# Side-chain edits in a minibinder against an Archease domain-containing protein

The target is an Archease domain-containing protein.

Target sequence: MTGAQGRRFELRAHTADVAVAATGETLEDVFAAVADGLAAASCDDIPDGVGERETLSVTAESREALLFDYLDELIYLRDVRVALPVDHRVDSIERPDGERESESEWSLEASARNVPLTEVDAREVKAVTYSEMRLERVGGEDERTAADGDESDDGGWEAYVVFDV

Starting binder sequence: PSFLSENPELAEVYREITESTKALLKELGISEEERMYIISDLPRLLYDEESFEEIKRIYRALTQ

In silico complex, binder last:
């Protein structure tokens, strides 16, 4: 935008964001896929056979909060371990076991290969954002019960997450 | 937070602040969804690169 003589202004884009869109057959799969997207946003060339696999656990009050906290934990671990988590696996996601406590939570067990930051040329991903996060079952309706019970709608998953870079 | 791998003790302080904020908001009865919006925005409101350097300096002074 150009202005008159003596005064002017320019609108600039200030935020740098990257979005990850992912799908998976299971909730575990789509969580791992988003985490792999985070790693890819951080580093173009992830080396094979470098780094050690470590486990992690996360709990949260809902599936969306669990995804947020999982990704936020990966960013935190990058910083404290001085290593980029890559090659993600989510071994289990368990819903609250029905104890009827207001504090019953979803839980996640996962692992990642932690590549020392000295071994990669990583870009900084600063934060996970929540405002545009989506986590939805594909076919999200109960079509299986509408059919004769023999239904292939196994409810694959879609996720969309924006990271501040 | 920025790339805190150069100052992992600040990453730990940031995590402590975040977890304390989550706990407080829950104690105050703020809904889970509203808490997620608040927590997600915390890094953008409290820490930019200039503020991070100031927080780092303060943290080191308090832990010496």
């Amino acid at each position: 935008m150009t202005g008159a003589q003596g005064r002017r202004f320019e609108l600039r884009a200030h935020t740098a964001d990257v979005a990850v869109a992912a799908t998976g057959e299971t909730l575990e799969d789509v969580f791992a896929a988003v985490a792999d997207g985070l790693a890819a946003a951080s580093c173009d060339d992830i080396p094979d056979g470098v780094g050690e696999r470590e486990t992690l656990s996360v709990t949260a009050e809902s599936r969306e909060a669990l995804l947020f906290d999982y990704l936020d934990e990966l960013i935190y671990l990058r910083d404290v371990r001085v290593a980029l988590p890559v090659d993600h696996r989510v071994d289990s996601i368990e819903r609250p076991d029905g104890e009827r406590e207001s504090e019953s939570e979803w839980s996640l067990e996962a692992s990642a290969r932690n590549v020392p930051l000295t071994e990669v040329d990583a870009r900084e991903v600063k934060a996970v954002t929540y405002s545009e996060m989506r986590l939805e079952r594909v076919g999200g309706e109960d079509e299986r019960t509408a059919a004769d019970g023999d239904e292939s709608d196994d409810g694959g998953w879609e996720a969309y997450v924006v990271f501040d870079v | 937070p920025s790339f805190l791998s150069e100052n992992p003790e600040l990453a730990e302080v940031y995590r402590e602040i975040t977890e304390s904020t989550k706990a407080l908001l829950k104690e105050l009865g703020i809904s889970e969804e509203e808490r997620m919006y608040i927590i997600s925005d915390l890094p953008r409101l409290l820490y930019d690169e200039e503020s991070f350097e100031e927080i780092k300096r303060i943290y080191r002074a308090l832990t010496q």

All structures and binding effects described here are computed predictions, not measurements.

## The N-terminal loop and helix 1

Trial 1, S2I/T18K, is predicted to boost binding. In the binder's N-terminal loop, Ser2 rests against target Glu124, whereas the larger Ile2 also reaches target Arg78 and Leu117. In helix 1, Thr18 has no stable partner, but Lys18 forms salt bridges with target Asp69 and Asp72. Either the added packing or the complementary charge could account for the gain. Both edits are kept in the template, the best design so far and the basis for the next trial.

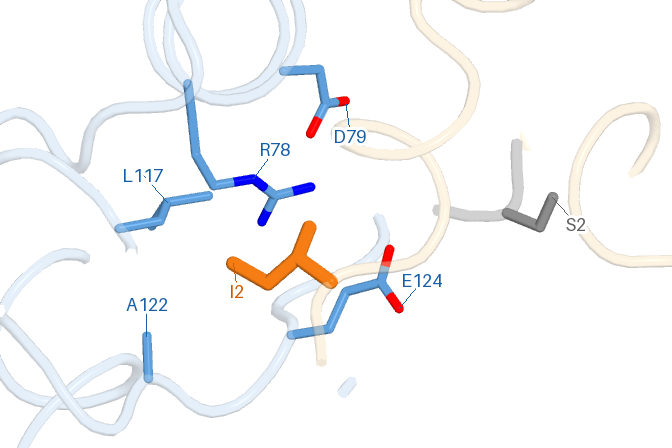
S2I with the old binder overlaid on the new pose, showing the old side chain in gray, the new one in orange and target Arg78, Asp79, Leu117, Ala122 and Glu124 in blue. Only one of the repeated predictions is pictured each time, with dashes for its possible hydrogen bonds; the description keeps to bonds found in a majority of the models.

In trial 2, R15M/K26A is predicted to be neutral and is not retained. Binder Met15 gives up the arginine's salt bridge to target Glu73 but lies against target Asp72 and Tyr76. Binder Ala26 loses the lysine's bridge to target Glu61. These charge pairs appear dispensable, unless the methionine's packing offsets their loss.

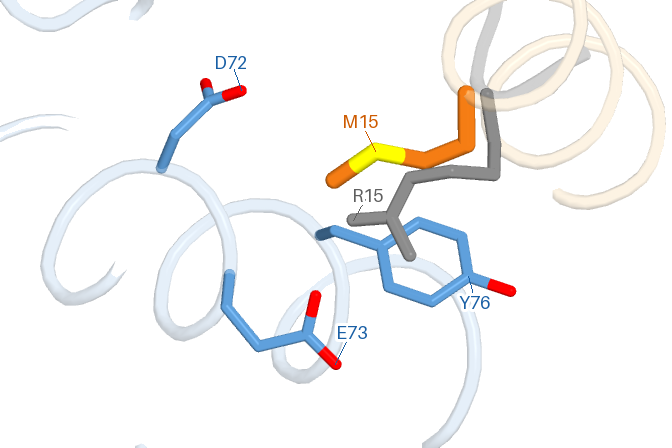
R15M beside target Asp72, Glu73 and Tyr76.

## Helix 2 at target Phe68 and Tyr130

With F3N/M36W in trial 3, the modelled interaction gets weaker. Binder Met36 sits against target Ala65, Phe68 and Tyr130; Trp36 keeps these neighbors, reaches target Asp69 and hydrogen-bonds to target Glu61. However, binder Lys18 loses its bridge to Asp69, and position 3 loses a backbone hydrogen bond to target Glu124. The bulky indole may disturb nearby pairings, although the loop edit could also be responsible.

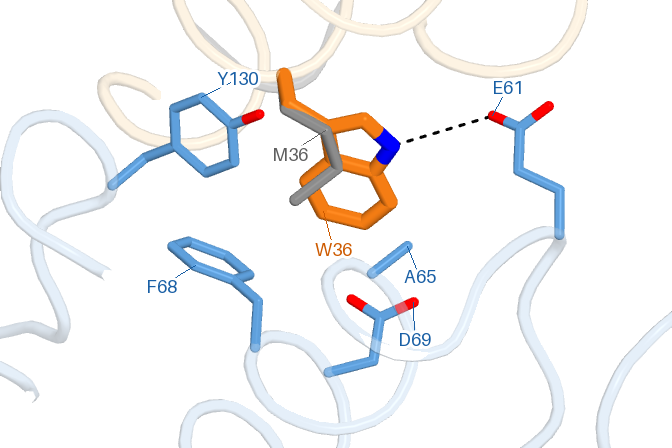
M36W among target Glu61, Ala65, Phe68, Asp69 and Tyr130.

Trial 4, M36F/P43V, is predicted to be strongly deleterious. Binder Phe36 retains the methionine's partners and adds target Glu64, while Val43 contacts target Phe68 where Pro43 met target Ala127. Elsewhere, binder Tyr14, Lys18 and Tyr37 lose their links to target Asp72, Asp69 and Ser131, respectively. A rigid ring may fit position 36 less well than flexible methionine, though neither aromatic edit is tested alone.

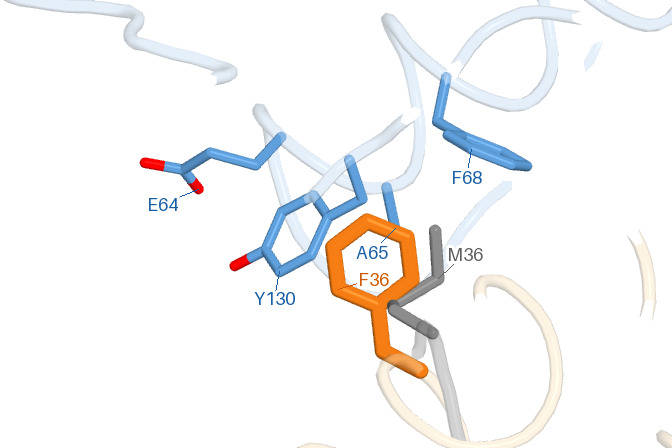
M36F with target Glu64, Ala65, Phe68 and Tyr130.

In trial 5, K26G/S40D is predicted to diminish binding sharply. Binder Ser40 lies against target Phe68 and Tyr130; Asp40 leaves Phe68 and hydrogen-bonds to the target loop at Tyr130 and Ser131. Binder Gly26 loses the bridge to target Glu61, but so does Ala26 in the neutral trial 2. Likelier causes are the cost of partly burying a carboxylate near an acidic surface, or glycine's tendency to destabilize a helix.

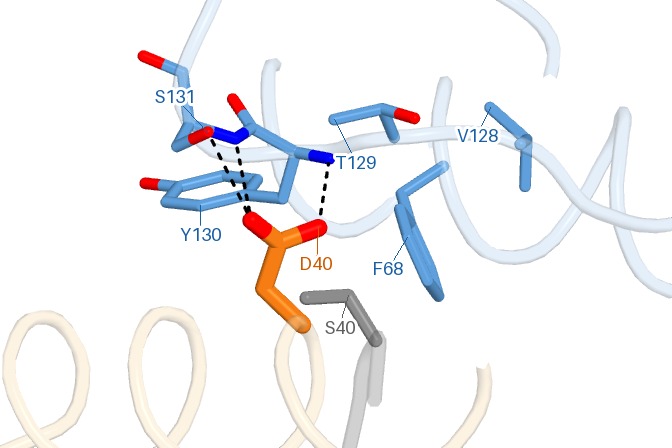
S40D beside target Phe68, Val128, Thr129, Tyr130 and Ser131.

## Both helices around the target's acidic face

Trial 6 introduces Y14E/E33A, which is predicted to be harmful. Binder Tyr14 hydrogen-bonds to target Asp72, whereas Glu14 has no lasting contact and brings negative charge toward an acidic helix. The bridge from binder Lys18 to target Asp69 also disappears. Binder position 33 only grazes target Tyr130 before and after, so repulsion at position 14 is a plausible, unisolated cause.

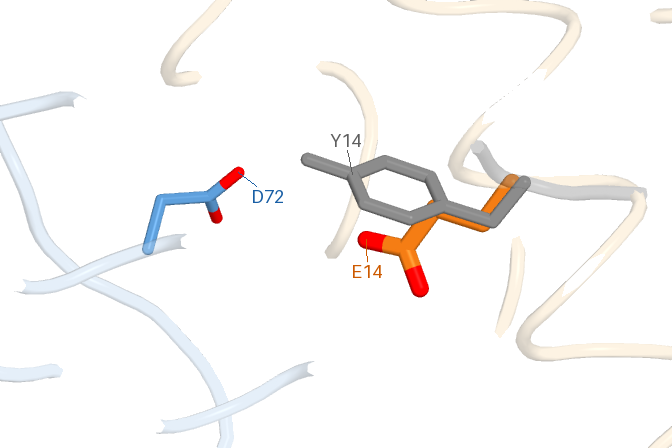
Y14E near target Asp72.

E32P/Y37R, in trial 7, is predicted to diminish binding. Binder Pro32 removes the like-charge pairing of Glu32 with target Glu61, but gives up most of that packing and a hydrogen bond to target Ser62. Binder Arg37 keeps the tyrosine's contact with target Tyr130 but not with Ser131, and binder Lys18 again parts from target Asp69. These losses may outweigh the relief of repulsion.

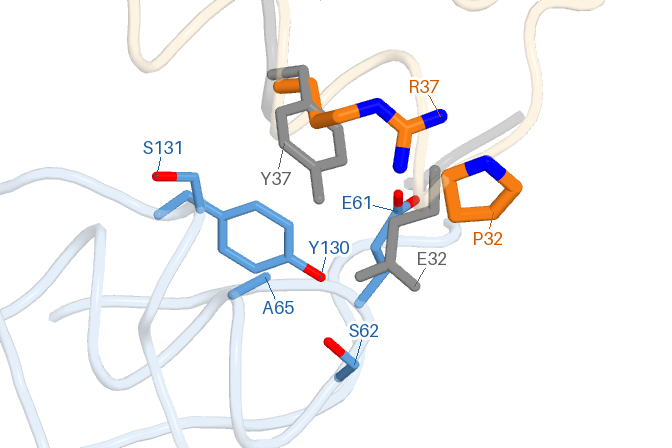
E32P/Y37R with target Glu61, Ser62, Ala65, Tyr130 and Ser131.

In trial 8, V13A/P43L is predicted to be beneficial. Binder Leu43 exchanges the proline's contact with target Ala127 for packing against target Phe68, and binder Arg15 gains a salt bridge to target Asp72, although Tyr14 loses its hydrogen bond there. Leucine plausibly suits both the aromatic partner and helix 2 better than proline. Binder position 13 makes no persistent contact in either form, but an indirect contribution is possible. Both edits enter the template.

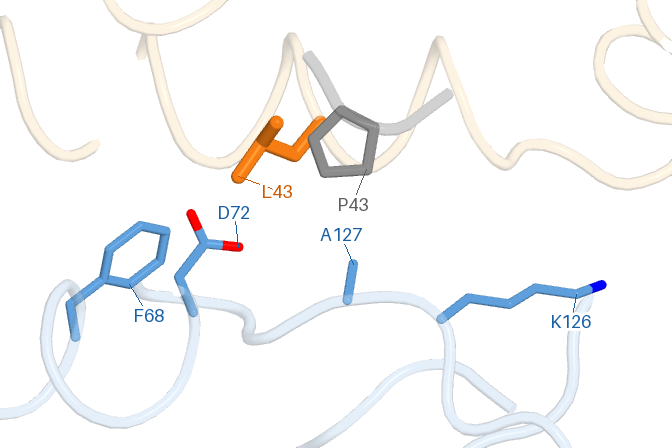
P43L among target Phe68, Asp72, Lys126 and Ala127.

## The N-terminal loop at target Asp79

Trial 9, S5V/R15L, is predicted to be harmless but brings no gain, so the template stands. Binder Val5 adds target Val82 to the serine's contact with Asp79, while binder Ile2 slips off target Arg78 and Leu117. Binder Leu15 forfeits the bridges to target Asp72 and Glu73 but still covers Tyr76. As with Met15, that packing may matter more than the charge.

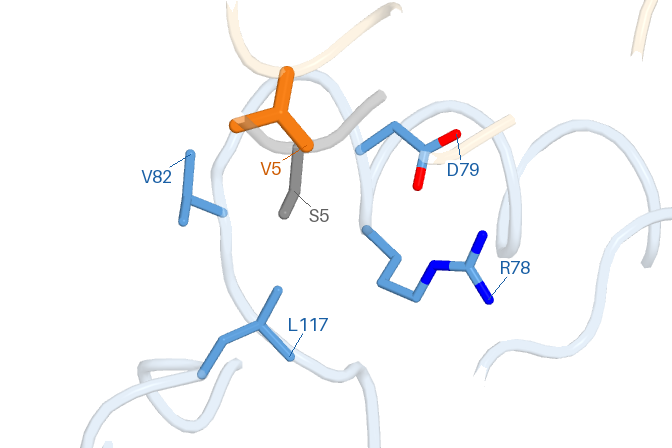
S5V beside target Arg78, Asp79, Val82 and Leu117.

After I2R/L4N in trial 10, the modelled interaction is essentially unchanged. Binder Arg2 trades the isoleucine's packing for a salt bridge to target Asp79, close to the like charge of target Arg78, and Asn4 loses the leucine's contact with Asp79. The pose shifts, bringing binder Pro1 and Phe3 onto that aspartate, which suggests that the loop can compensate by rearranging. Neither edit is kept.

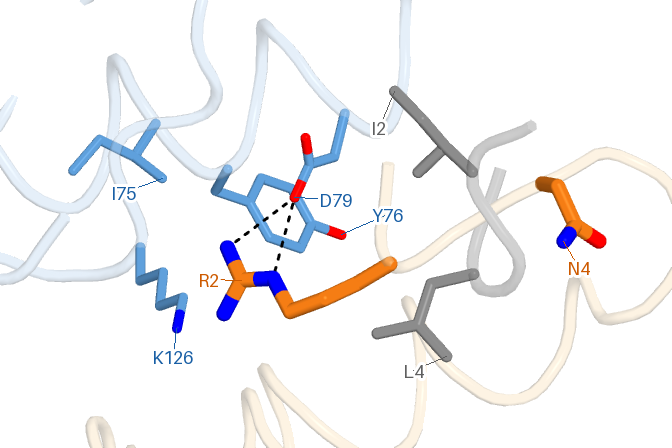
I2R/L4N with the old binder overlaid on the new pose, near target Ile75, Tyr76, Asp79 and Lys126.

## Along the target helix bearing Phe68 and Asp72

In trial 11, R35Y/M36I is predicted to be very harmful. Binder Arg35 forms a salt bridge with target Glu61, which Tyr35 only brushes. Binder Ile36 meets target Ala65, Phe68 and Tyr130 as methionine does, but binder Leu43 comes away from Phe68. The lost charge pair, a poor fit of the β-branched isoleucine, or both could explain the drop.

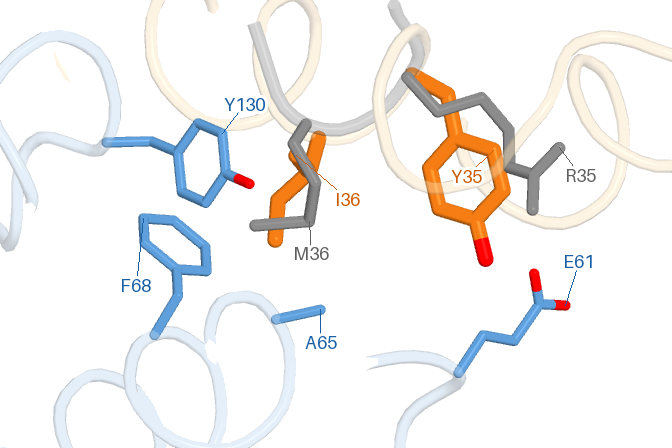
R35Y/M36I with target Glu61, Ala65, Phe68 and Tyr130.

P8L/K18Q, in trial 12, is predicted to be neutral and is not carried forward. Binder Gln18 replaces the lysine's bridges to target Asp69 and Asp72 with a hydrogen bond to Asp72. Binder Leu8 settles on target Val80, which proline scarcely reaches. The new packing may balance the lost charge, or a polar side chain may suffice at position 18.

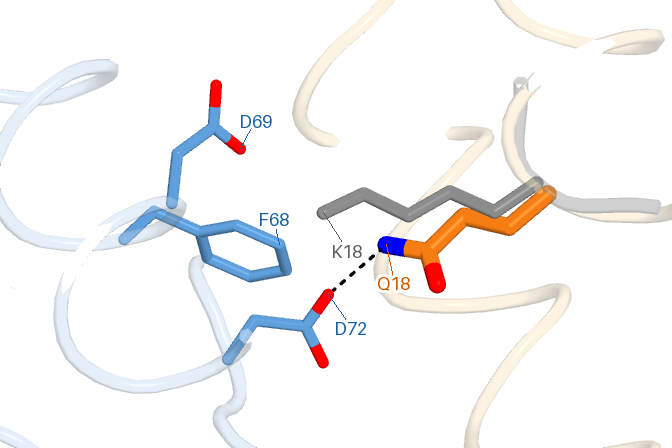
K18Q facing target Phe68, Asp69 and Asp72.

Trial 13, S5Q/L43R, is predicted to be deleterious. Binder Arg43 leaves target Phe68, bridges to target Asp72 and Asp79, and lies along Ile75, Lys126 and Ala127. Meanwhile, binder Arg15 loses its bridge to Asp72, and Gln5 lacks the serine's contact with Asp79. The new arginine may merely compete for an acid that is already paired, at the price of hydrophobic packing.

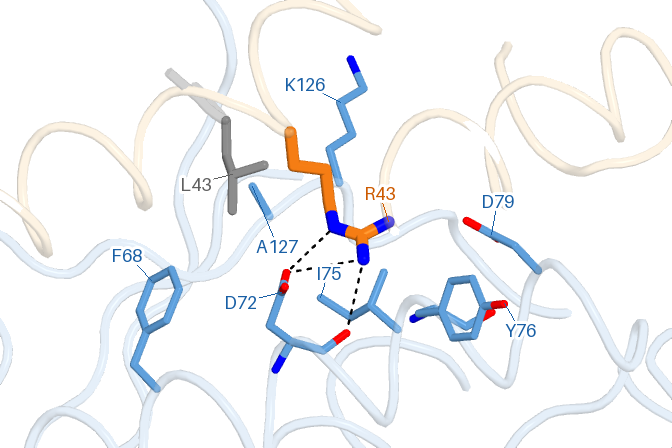
L43R among target Phe68, Asp72, Ile75, Asp79, Lys126 and Ala127.

## Helix 2 and the surrounding target loops

In trial 14, R44Q/D48R is predicted to be harmless, and the template stays as it is. Binder Gln44 remains against target Thr129 without the arginine's salt bridge to target Asp164. Binder Asp48 only skims target His14, and Arg48 finds no regular partner. The bridge seems to contribute little, as is common for charge pairs open to water.

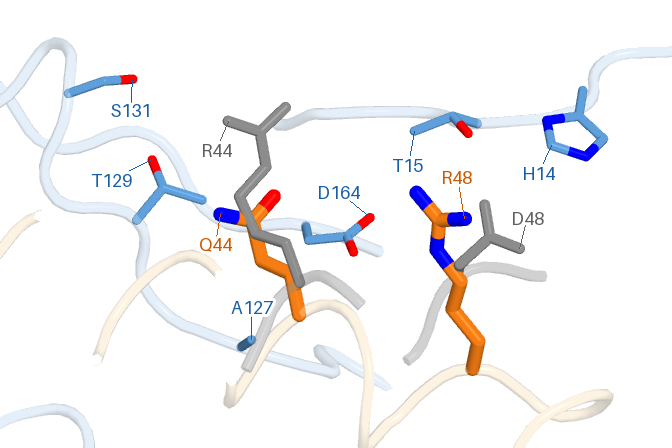
R44Q/D48R near target His14, Thr129 and Asp164.

Trial 15, Y37R/D41E, leaves predicted binding about level and is not adopted. Binder Arg37 again keeps target Tyr130 and loses Ser131, while neither acid at binder position 41 engages the target. This tolerance points toward E32P as the liability in trial 7, although the templates differ.

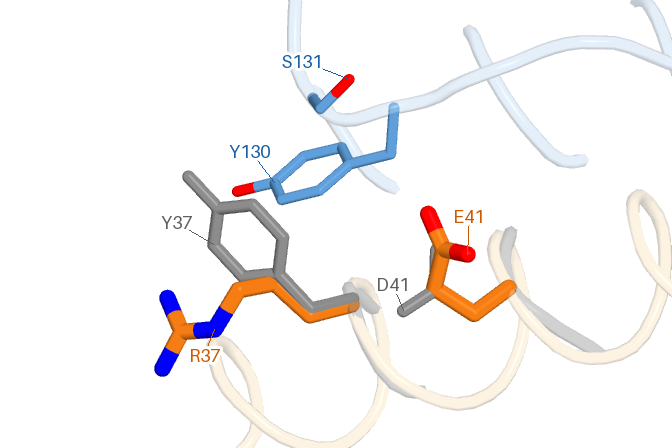
Y37R/D41E beside target Tyr130 and Ser131.

With E32V/Y37W in trial 16, the modelled interaction gets stronger. Binder Val32 sheds the glutamate's charge and its hydrogen bond to target Ser62 but, unlike proline, stays packed against target Glu61. Binder Trp37 preserves the tyrosine's contacts with target Tyr130 and Ser131, and binder Glu33 now rests on Tyr130 and hydrogen-bonds to it. Reduced repulsion and a broader aromatic surface may each contribute. The template takes both edits.

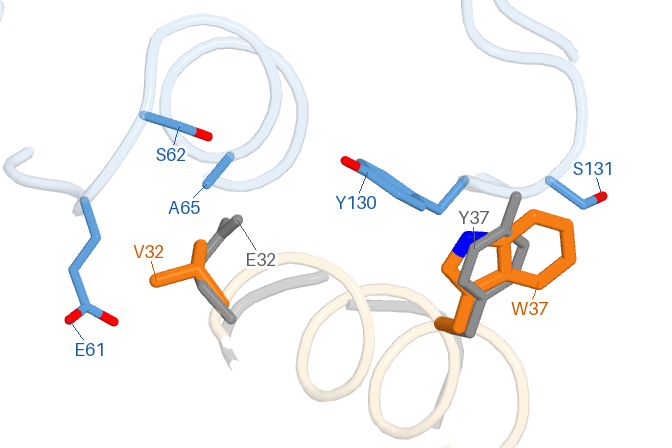
E32V/Y37W with target Glu61, Ser62, Ala65, Tyr130 and Ser131.

In trial 17, L43I/E49Y is predicted to diminish binding. Binder Ile43 keeps target Phe68 and adds Ala127, while Tyr49 loses the glutamate's marginal contact with target Ala13. These local changes do not explain the result. Binder Arg15 and Lys18 lose their bridges to target Asp72 and Asp69, respectively, so the edits may alter how helix 1 is seated.

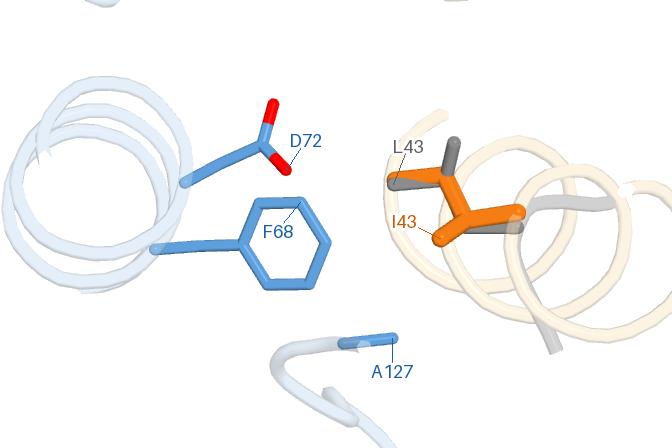
L43I beside target Phe68, Asp72 and Ala127.

## The interface as a whole

The best design is the template from trial 16, carrying S2I/V13A/T18K/E32V/Y37W/P43L. It is predicted to bind far better than the starting binder, and its interface is modelled with confidence.

Final binder sequence: PIFLSENPELAEAYREIKESTKALLKELGISVEERMWIISDLLRLLYDEESFEEIKRIYRALTQ

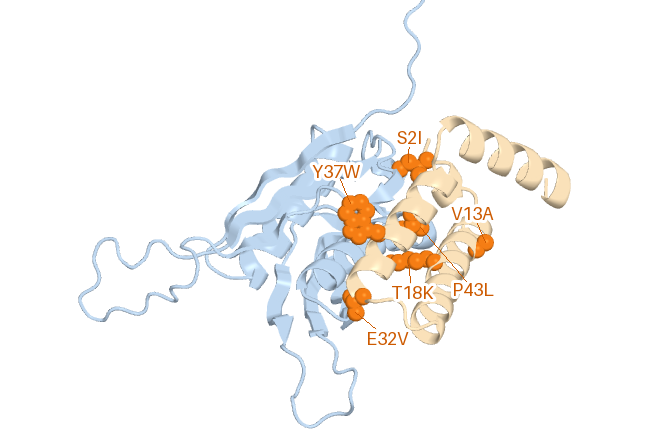
The final complex, with the target in pale blue, the binder in pale orange and the side chains that differ from the start as orange spheres.

The predictions favor a closely fitted, uncharged surface on binder helix 2 over target Ala65, Phe68 and Tyr130: flexible methionine at position 36, small serine at 40 and leucine at 43. Tryptophan at binder position 37 covers target Tyr130 and Ser131, though arginine can be tolerated there. In the binder's loop, Ile2 adds packing at target Leu117, but this region appears adaptable.

Around that center, the models favor positive or neutral side chains opposite the target's acids. Binder Arg35 and uncharged Val32 face target Glu61, while binder Arg15, Lys18 and Lys22 line target Asp69, Asp72 and Glu73. Binder position 15 also accepts a hydrophobic residue against target Tyr76. Loss of the bridge from binder Lys18 to target Asp69 accompanies several predicted declines, yet the neutral trial with Gln18 suggests that it is not essential.

Because every edit is tested in a pair, the cautions remain inferences. The predictions disfavor binders with an aromatic or β-branched residue at 36, arginine or a β-branched residue at 43, an acid at 14 or 40, glycine at 26, proline at 32, or tyrosine in place of Arg35. Additional contacts alone do not ensure stronger predicted binding, particularly when they displace existing packing on target Phe68.